Designing a nanobody against a MADF domain protein

The target was a MADF domain-containing protein from Cellia, or possibly one domain of it. The site lay on a helical surface that mixed hydrophobic and charged side chains. Every structure and every effect on binding described here was computed, and none was measured.

Target sequence: MNDEETLVFIDQIFRRKSLWDRRDDNYKNNTIKGDLWNEIAEVVEHPASLLKDKWSSLQSTYRKYRSNYKRSFVTGSGAEEIAYPTWFAYSAMRFLDSTTESGATQNTYYKDFNYPKLQKL

Starting nanobody: QVQLVESGGGLVQAEGSLRLSCLVSGDVFDLSGLGWYRQAPGKQREFVARIFGTGATLYADSVRGRFTISKDNSKKTLYLQMGSLQPEDTAVYYCRLNDGGDYWGQGTQVTVSS

Here is the predicted structure of the unmutated complex.
């Protein structure tokens, strides 16, 4: 999949909250998730098995870039000059941050996309 | 049922700026398939920019760095901020929604004088 096809694929997952949002009522429903993967497979014209592998790879890559970026803030002399990750899918994957406990630092990049702020007591 | 109405076109001098708008009306509950296309006289319609539900954007090479696509979900409006306009940007600009159907606006004329 080229970069454009990959961004289309990520968007199809984003639209199906049961595939990524732990708070979704169907997050643990493997039958529903299987049906959602088959829908994506038809839209992007790739086998669902390959798409699941691609998604796993994208998440692993995203976590690496995010971890390196966040570490540079915490450790860094010169932290305010640290460059935003250059991976083409990084901004497209940021919706995954809404599923973490650290909601305050994640909210600034979701303002433009109307994602609700997650606030823990 | 779904309608797309472009506005904001006009005549502008080279190096000028314009902001195009596209109002989406009808029974559309997700604005994830929005983009801009353009057609110059005697040419095929070409891709300009697309915005995804994730907020990721794509641009044609000819406009990258000069044009900015954005959307406002609450107003059901897609925008194209066009800067550093050149005569080759002269075209009819079309809004497209490709989400559960393939919908096009009527277009808005942009003319850039040299």
């Amino acid at each position: 999949m080229n970069d454009e096809e990959t961004l289309v694929f990520i968007d199809q997952i984003f639209r199906r909250k049961s595939l990524w949002d732990r708070r979704d009522d169907n997050y643990k429903n493997n039958t529903i998730k299987g049906d959602l993967w088959n829908e994506i497979a038809e839209v992007v014209e790739h086998p669902a098995s390959l798409l699941k592998d691609k998604w796993s790879s994208l998440q692993s890559t995203y976590r690496k870039y995010r971890s390196n970026y966040k570490r540079s803030f915490v450790t860094g002399s010169g932290a305010e000059e640290i460059a935003y990750p250059t991976w083409f899918a990084y901004s497209a994957m940021r919706f995954l941050d809404s599923t973490t406990e650290s909601g305050a630092t994640q909210n600034t990049y979701y303002k433009d996309f109307n994602y609700p702020k997650l606030q823990k007591l | 049922q779904v309608q797309l109405v472009e506005s904001g076109g006009g005549l502008v001098q080279a190096e000028g700026s314009l902001r195009l708008s596209c109002l989406v009306s009808g029974d559309v509950f997700d604005l994830s398939g929005l983009g801009w296309y353009r057609q110059a006289p005697g040419k095929q319609r070409e891709f300009v920019a697309r915005i995804f539900g994730t907020g990721a954007t794509l641009y044609a090479d000819s406009v990258r760095g000069r044009f900015t696509i954005s959307k406002d979900n609450s107003k059901k409006t897609l925008y194209l901020q066009m800067g550093s306009l050149q005569p080759e940007d002269t075209a009819v600009y079309y809004c497209r929604l490709n989400d559960g159907g393939d919908y096009w606006g009527q277009g808005t004329q942009v003319t850039v004088s040299s």

Numbering is sequential along each chain and follows no antibody scheme. At the start, the nanobody's CDR2 loop lay against the target around Asp11, while binder Asp30 in CDR1 and Asp99 in CDR3 formed salt bridges with target Arg15. Each design was built on the best so far, the incumbent, and compared with it. All replacements were in the binder.

The first design, T54L, ranked far lower than the start. Thr54 in CDR2 had made a backbone hydrogen bond with target Asp11 and nestled against Asp11, Phe14, Ala92 and Phe95. Leucine gave no reliable pose, suggesting that hydrophobicity alone was not enough for this patch.

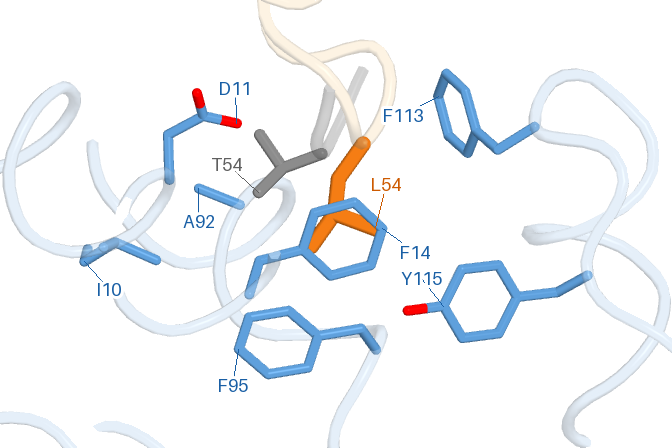
T54L laid onto the earlier pose near target Asp11, Phe14 and Phe95, with the old side chain gray, the new one orange and target residues blue. These views use one predicted model apiece and draw its polar contacts as dashes; the text counts only contacts that most of the models share.

D30N with A56D ranked far lower. The pair removed the charge that binder Asp30 offered target Arg15 and put an acid where binder Ala56 had touched target Ala92. Either could explain why the nanobody was no longer placed with confidence.

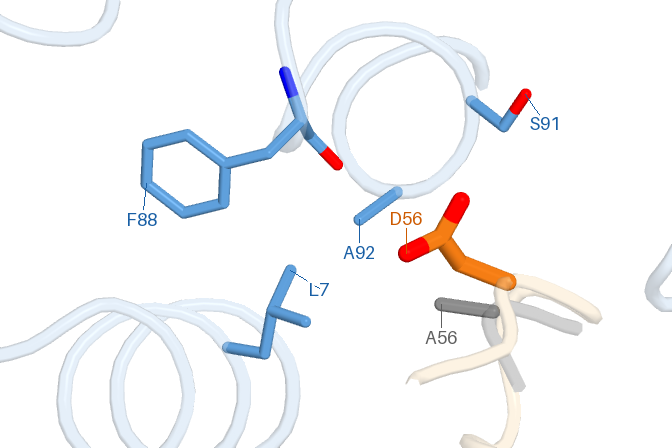
A56D beside target Leu7, Ser91 and Ala92.

F52N also ranked far lower. The Phe52 ring in CDR2 had covered target Leu7, Val8 and Asp11. Small, polar asparagine probably could not replace that packing, and the pose became uncertain.

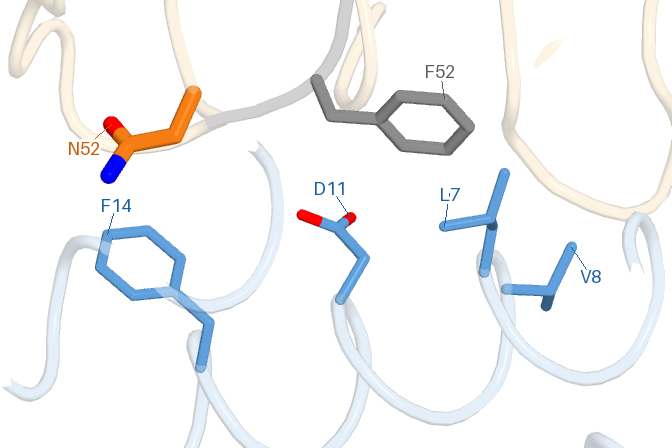
F52N with target Leu7, Val8 and Asp11.

V28I with S32G, both in CDR1, ranked higher and became the incumbent. Position 28 had no consistent target contact before or after, and position 32 only grazed target Asp11 and Arg15 throughout, so these contacts did not explain the gain. The pose did shift. In this incumbent, binder Asp30 lacked its salt bridge, and Thr54 made its backbone hydrogen bond with target Tyr115.

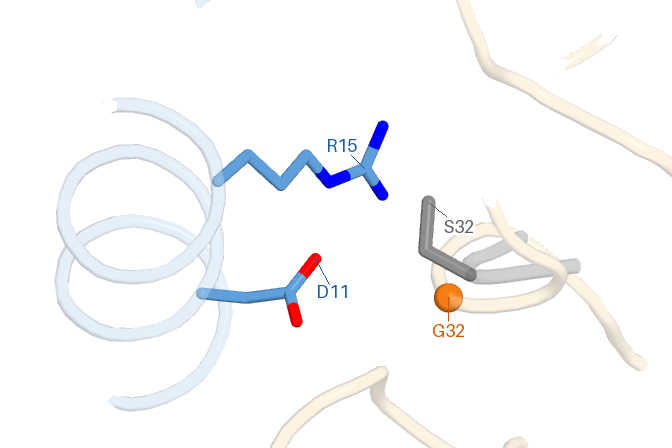
S32G near target Asp11 and Arg15.

Combining D30I and F52Y gave a design that ranked far lower, with no dependable pose. Binder Asp30 had no lasting contact to lose, whereas Phe52 had still lain against target Leu7, Val8 and Asp11. Tyrosine's hydroxyl may have fitted poorly there, though the isoleucine could also have disturbed CDR1.

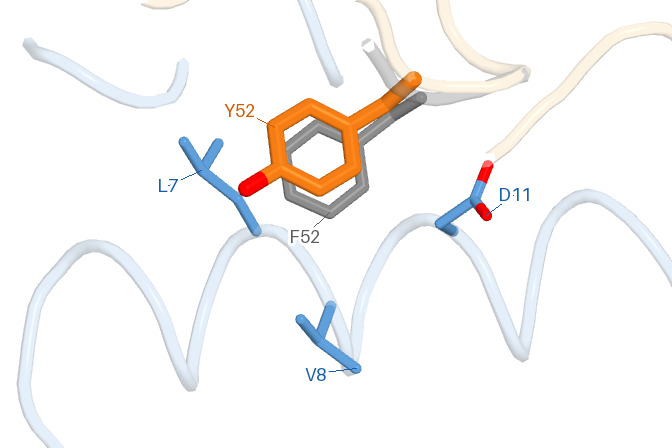
F52Y beside target Leu7, Val8 and Asp11.

G32K ranked far lower and left the pose unresolved. Binder Gly32, like the serine before it, had just brushed target Asp11 and Arg15. A long, positive lysine may have crowded that spot or been repelled by the arginine.

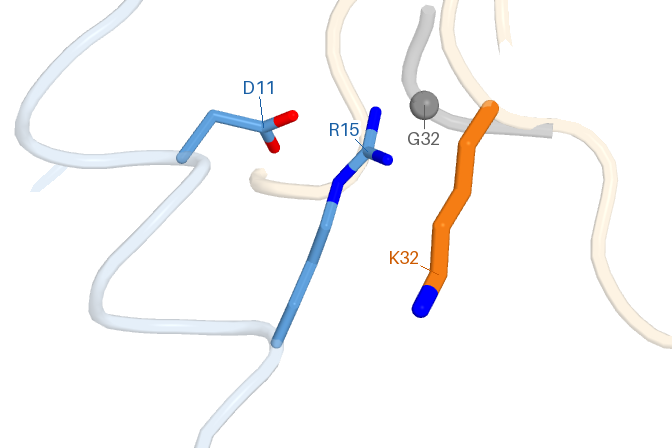
G32K with target Asp11 and Arg15.

L31F ranked about level with the incumbent and was not kept. The pose moved, but neither leucine nor phenylalanine at this CDR1 position kept in regular contact with the target.

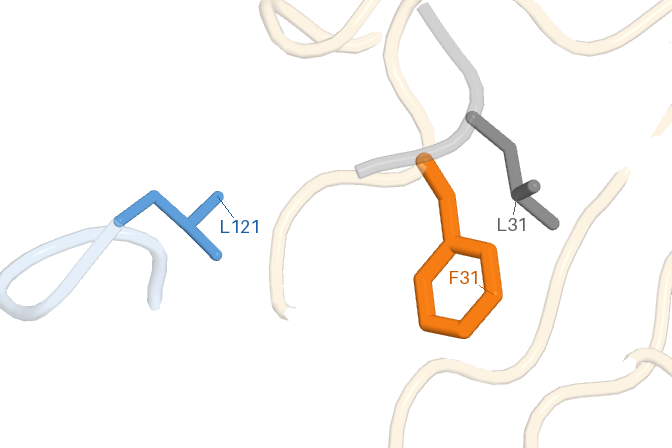
L31F with target Leu121.

With T54D, the design ranked far lower and could not be placed reliably. Binder Thr54 had sat among target Phe14, Ala92 and Phe95. Burying a charge among such residues is usually costly, which may have made aspartate a poor substitute.

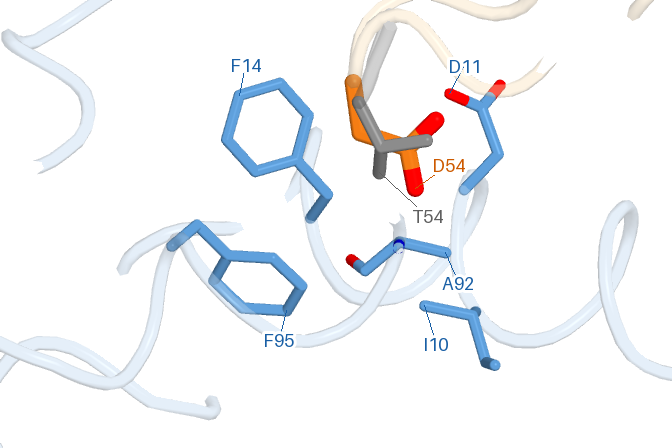
T54D laid onto the earlier pose, near target Phe14, Ala92 and Phe95.

The CDR2 pair G53E and L58R ranked far lower, again without a trustworthy pose. Binder Gly53 had formed a backbone hydrogen bond with target Asp11, and binder Leu58 had leaned on target Glu4 and Leu7. An acid beside Asp11 or the loss of leucine's nonpolar packing could have been responsible.

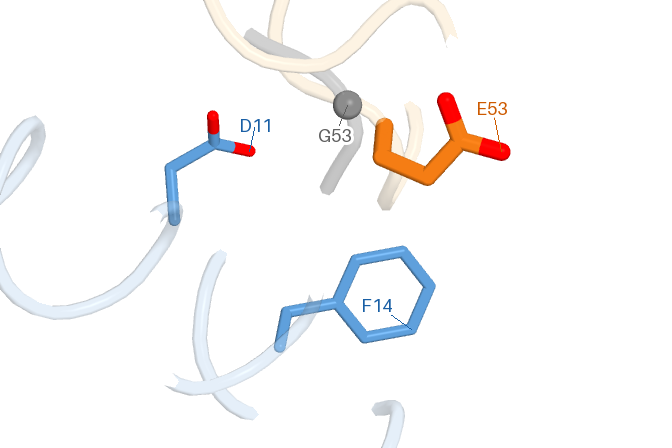
G53E near target Asp11 and Phe14.

T54L, tried again on the current incumbent, ranked far lower. Threonine's packing against target Phe14, Ala92 and Phe95 gave way to an uncertain pose, so the changes in CDR1 had not made leucine acceptable.

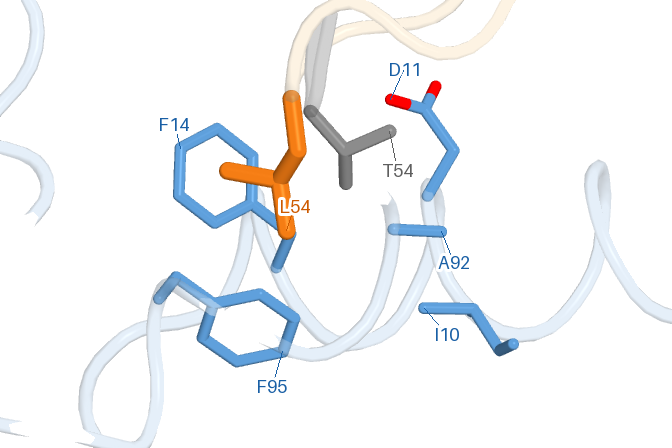
T54L laid onto the earlier pose, beside target Asp11, Phe14 and Phe95.

F29S ranked higher and was carried forward. Neither side chain at this CDR1 position engaged the target steadily, but the pose shifted and binder Arg50 gained a salt bridge with target Glu4. The benefit was presumably indirect, perhaps because removing a bulky ring let the loops settle differently.

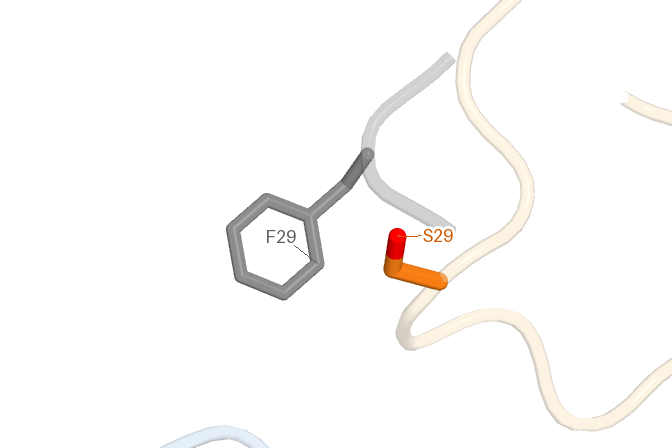
F29S with the earlier binder laid onto the variant's pose, and no target residue close enough to draw.

G53L ranked higher and became the new incumbent. Binder Gly53 had offered only its backbone hydrogen bond with target Asp11. In a shifted pose, leucine kept that bond and added packing against target Asp11, Phe14 and Arg15. It probably filled space that glycine had left empty, meeting the aromatic ring and the nonpolar stretches of the charged side chains.

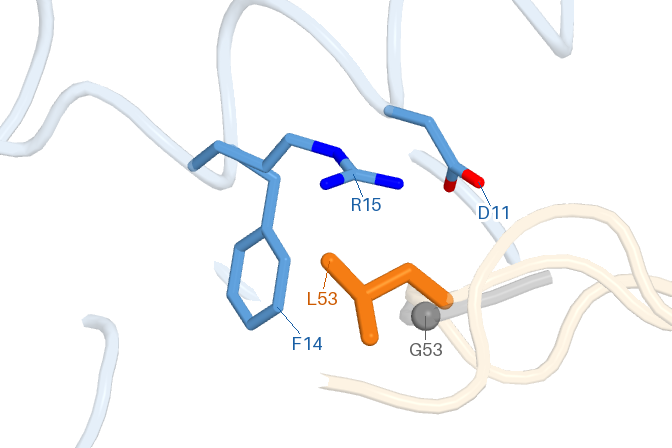
G53L with target Asp11, Phe14 and Arg15.

L53E with L58F ranked far lower. Although the pose moved, binder Glu53 retained the backbone bond to target Asp11, touched Phe14 and Arg15, and even formed a salt bridge with Arg15. Binder Phe58 met target Glu4 and Leu7 as leucine had. Position 53 did lose its packing on Asp11, and the two acids may have repelled each other, but the larger ring at 58 could also have been at fault.

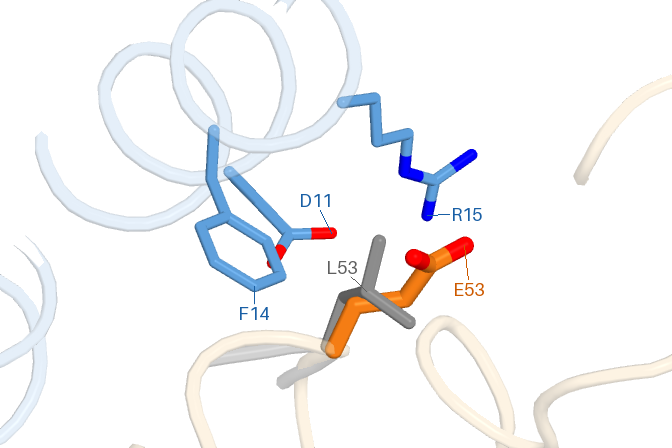
L53E beside target Asp11, Phe14 and Arg15.

Together, T54A and L58P ranked far lower and yielded no clear pose. Alanine trimmed the side chain facing target Phe14, Ala92 and Phe95, while proline replaced the leucine lying on target Glu4 and Leu7. Proline may also have strained the binder's backbone.

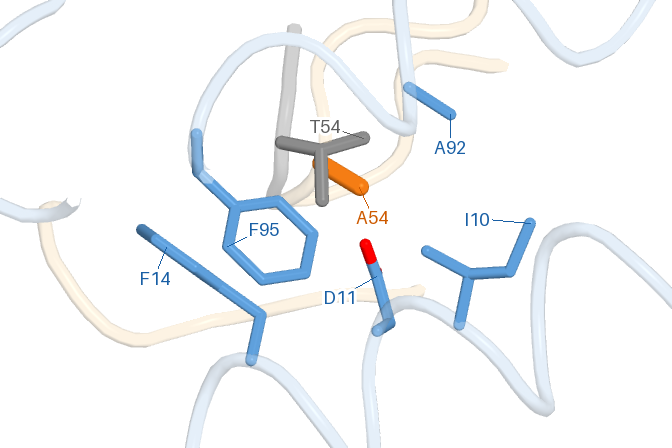
T54A laid onto the earlier pose, near target Phe14, Ala92 and Phe95.

The T54I design ranked far lower, its placement uncertain. Isoleucine branches like threonine but is larger and has no hydroxyl. Branching alone was apparently insufficient for the patch formed by target Phe14, Ala92 and Phe95.

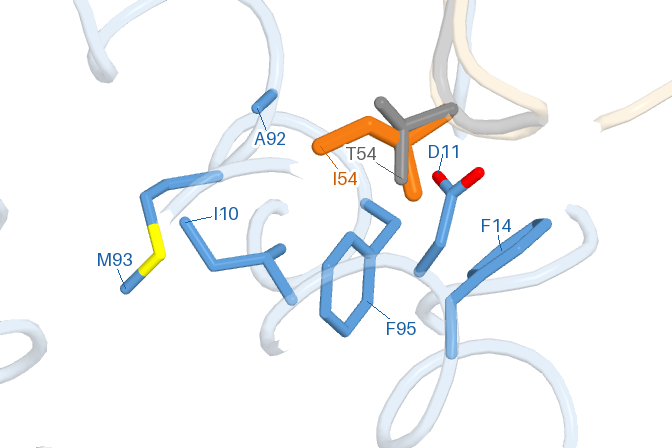
T54I laid onto the earlier pose, with target Phe14, Ala92 and Phe95.

Pairing R50K with F52I in CDR2 produced a design that ranked far lower and had no convincing pose. Binder Arg50 had formed the salt bridge with target Glu4, and binder Phe52 had rested on target Leu7, Val8 and Asp11. Lysine kept the positive charge and isoleucine stayed nonpolar, so shape may have been the issue, whether the reach of arginine or the broad, flat face of phenylalanine. The two replacements' effects could not be separated.

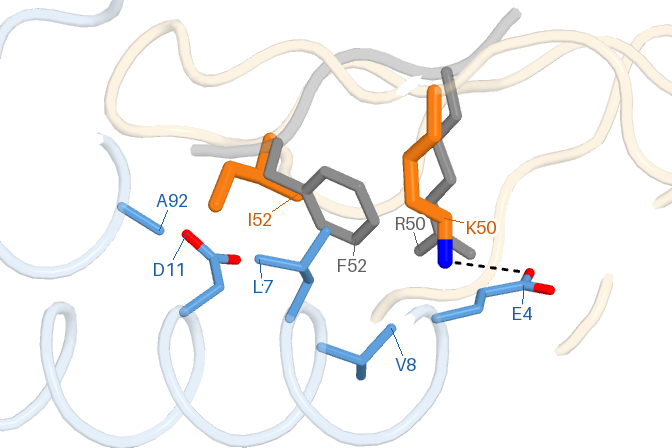
R50K and F52I with target Glu4, Leu7, Val8 and Asp11.

T54A on its own ranked far lower too. In a shifted pose, binder Ala54 kept the backbone bond with target Asp11 and still touched Phe14, Ala92 and Phe95, so its contact partners did not explain the drop. With larger, smaller and charged replacements all faring badly, threonine's particular blend of size and polarity seemed to matter.

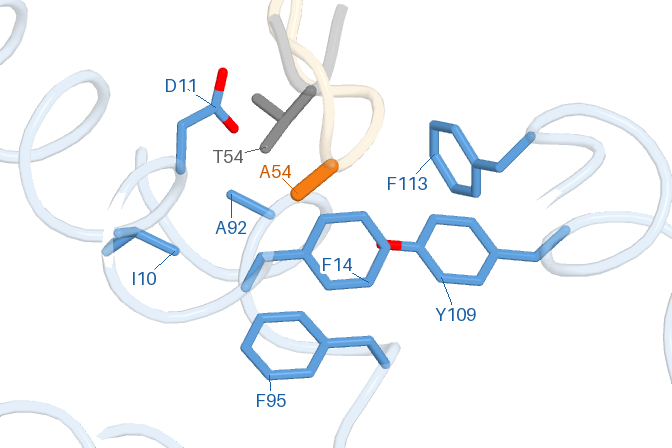
T54A beside target Asp11, Phe14, Ala92 and Phe95.

The best design overall carried V28I, F29S, S32G and G53L. It ranked far higher than the starting nanobody, and its interface was predicted with confidence.

Final nanobody: QVQLVESGGGLVQAEGSLRLSCLVSGDISDLGGLGWYRQAPGKQREFVARIFLTGATLYADSVRGRFTISKDNSKKTLYLQMGSLQPEDTAVYYCRLNDGGDYWGQGTQVTVSS

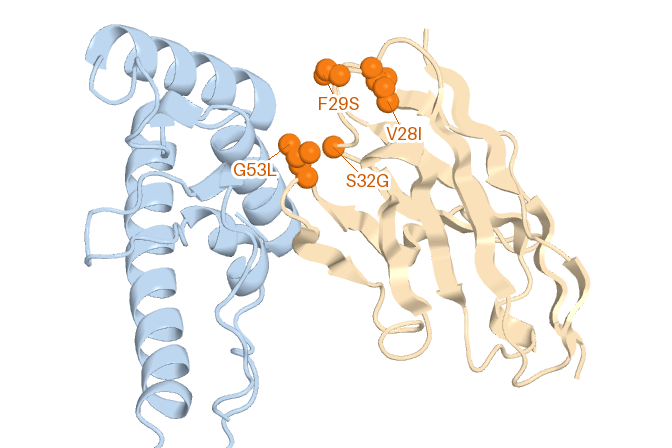
The whole final complex, with the target pale blue, the binder pale orange and the side chains that differ from the start as orange spheres.

Against this target, the predictions favored a binder whose CDR2 carried the packing. Binder Phe52 covered target Leu7, Val8 and Asp11, binder Leu53 lay against target Asp11, Phe14 and Arg15, and binder Thr54 sat among target Phe14, Ala92 and Phe95. Positions 53 and 54 also made backbone hydrogen bonds with target Asp11. Binder Ala56 touched target Ala92, and binder Leu58 met target Glu4 and Leu7. Complementary charges completed the interface, with binder Arg50 bridging to target Glu4, and binder Asp30 and Asp99 both bridging to target Arg15 in the final pose.

Among the side chains tried, the predictions preferred phenylalanine at binder position 52, a nonpolar leucine at 53 and threonine specifically at 54, with small residues at 29 and 32 in CDR1. They argued most directly against leucine, isoleucine, alanine or aspartate at 54, asparagine at 52 and lysine at 32. Acids at 53 or 56, tyrosine or isoleucine at 52, and replacements of Asp30, Arg50 or Leu58 also looked best avoided, though those appeared only in pairs and their individual costs remained unknown.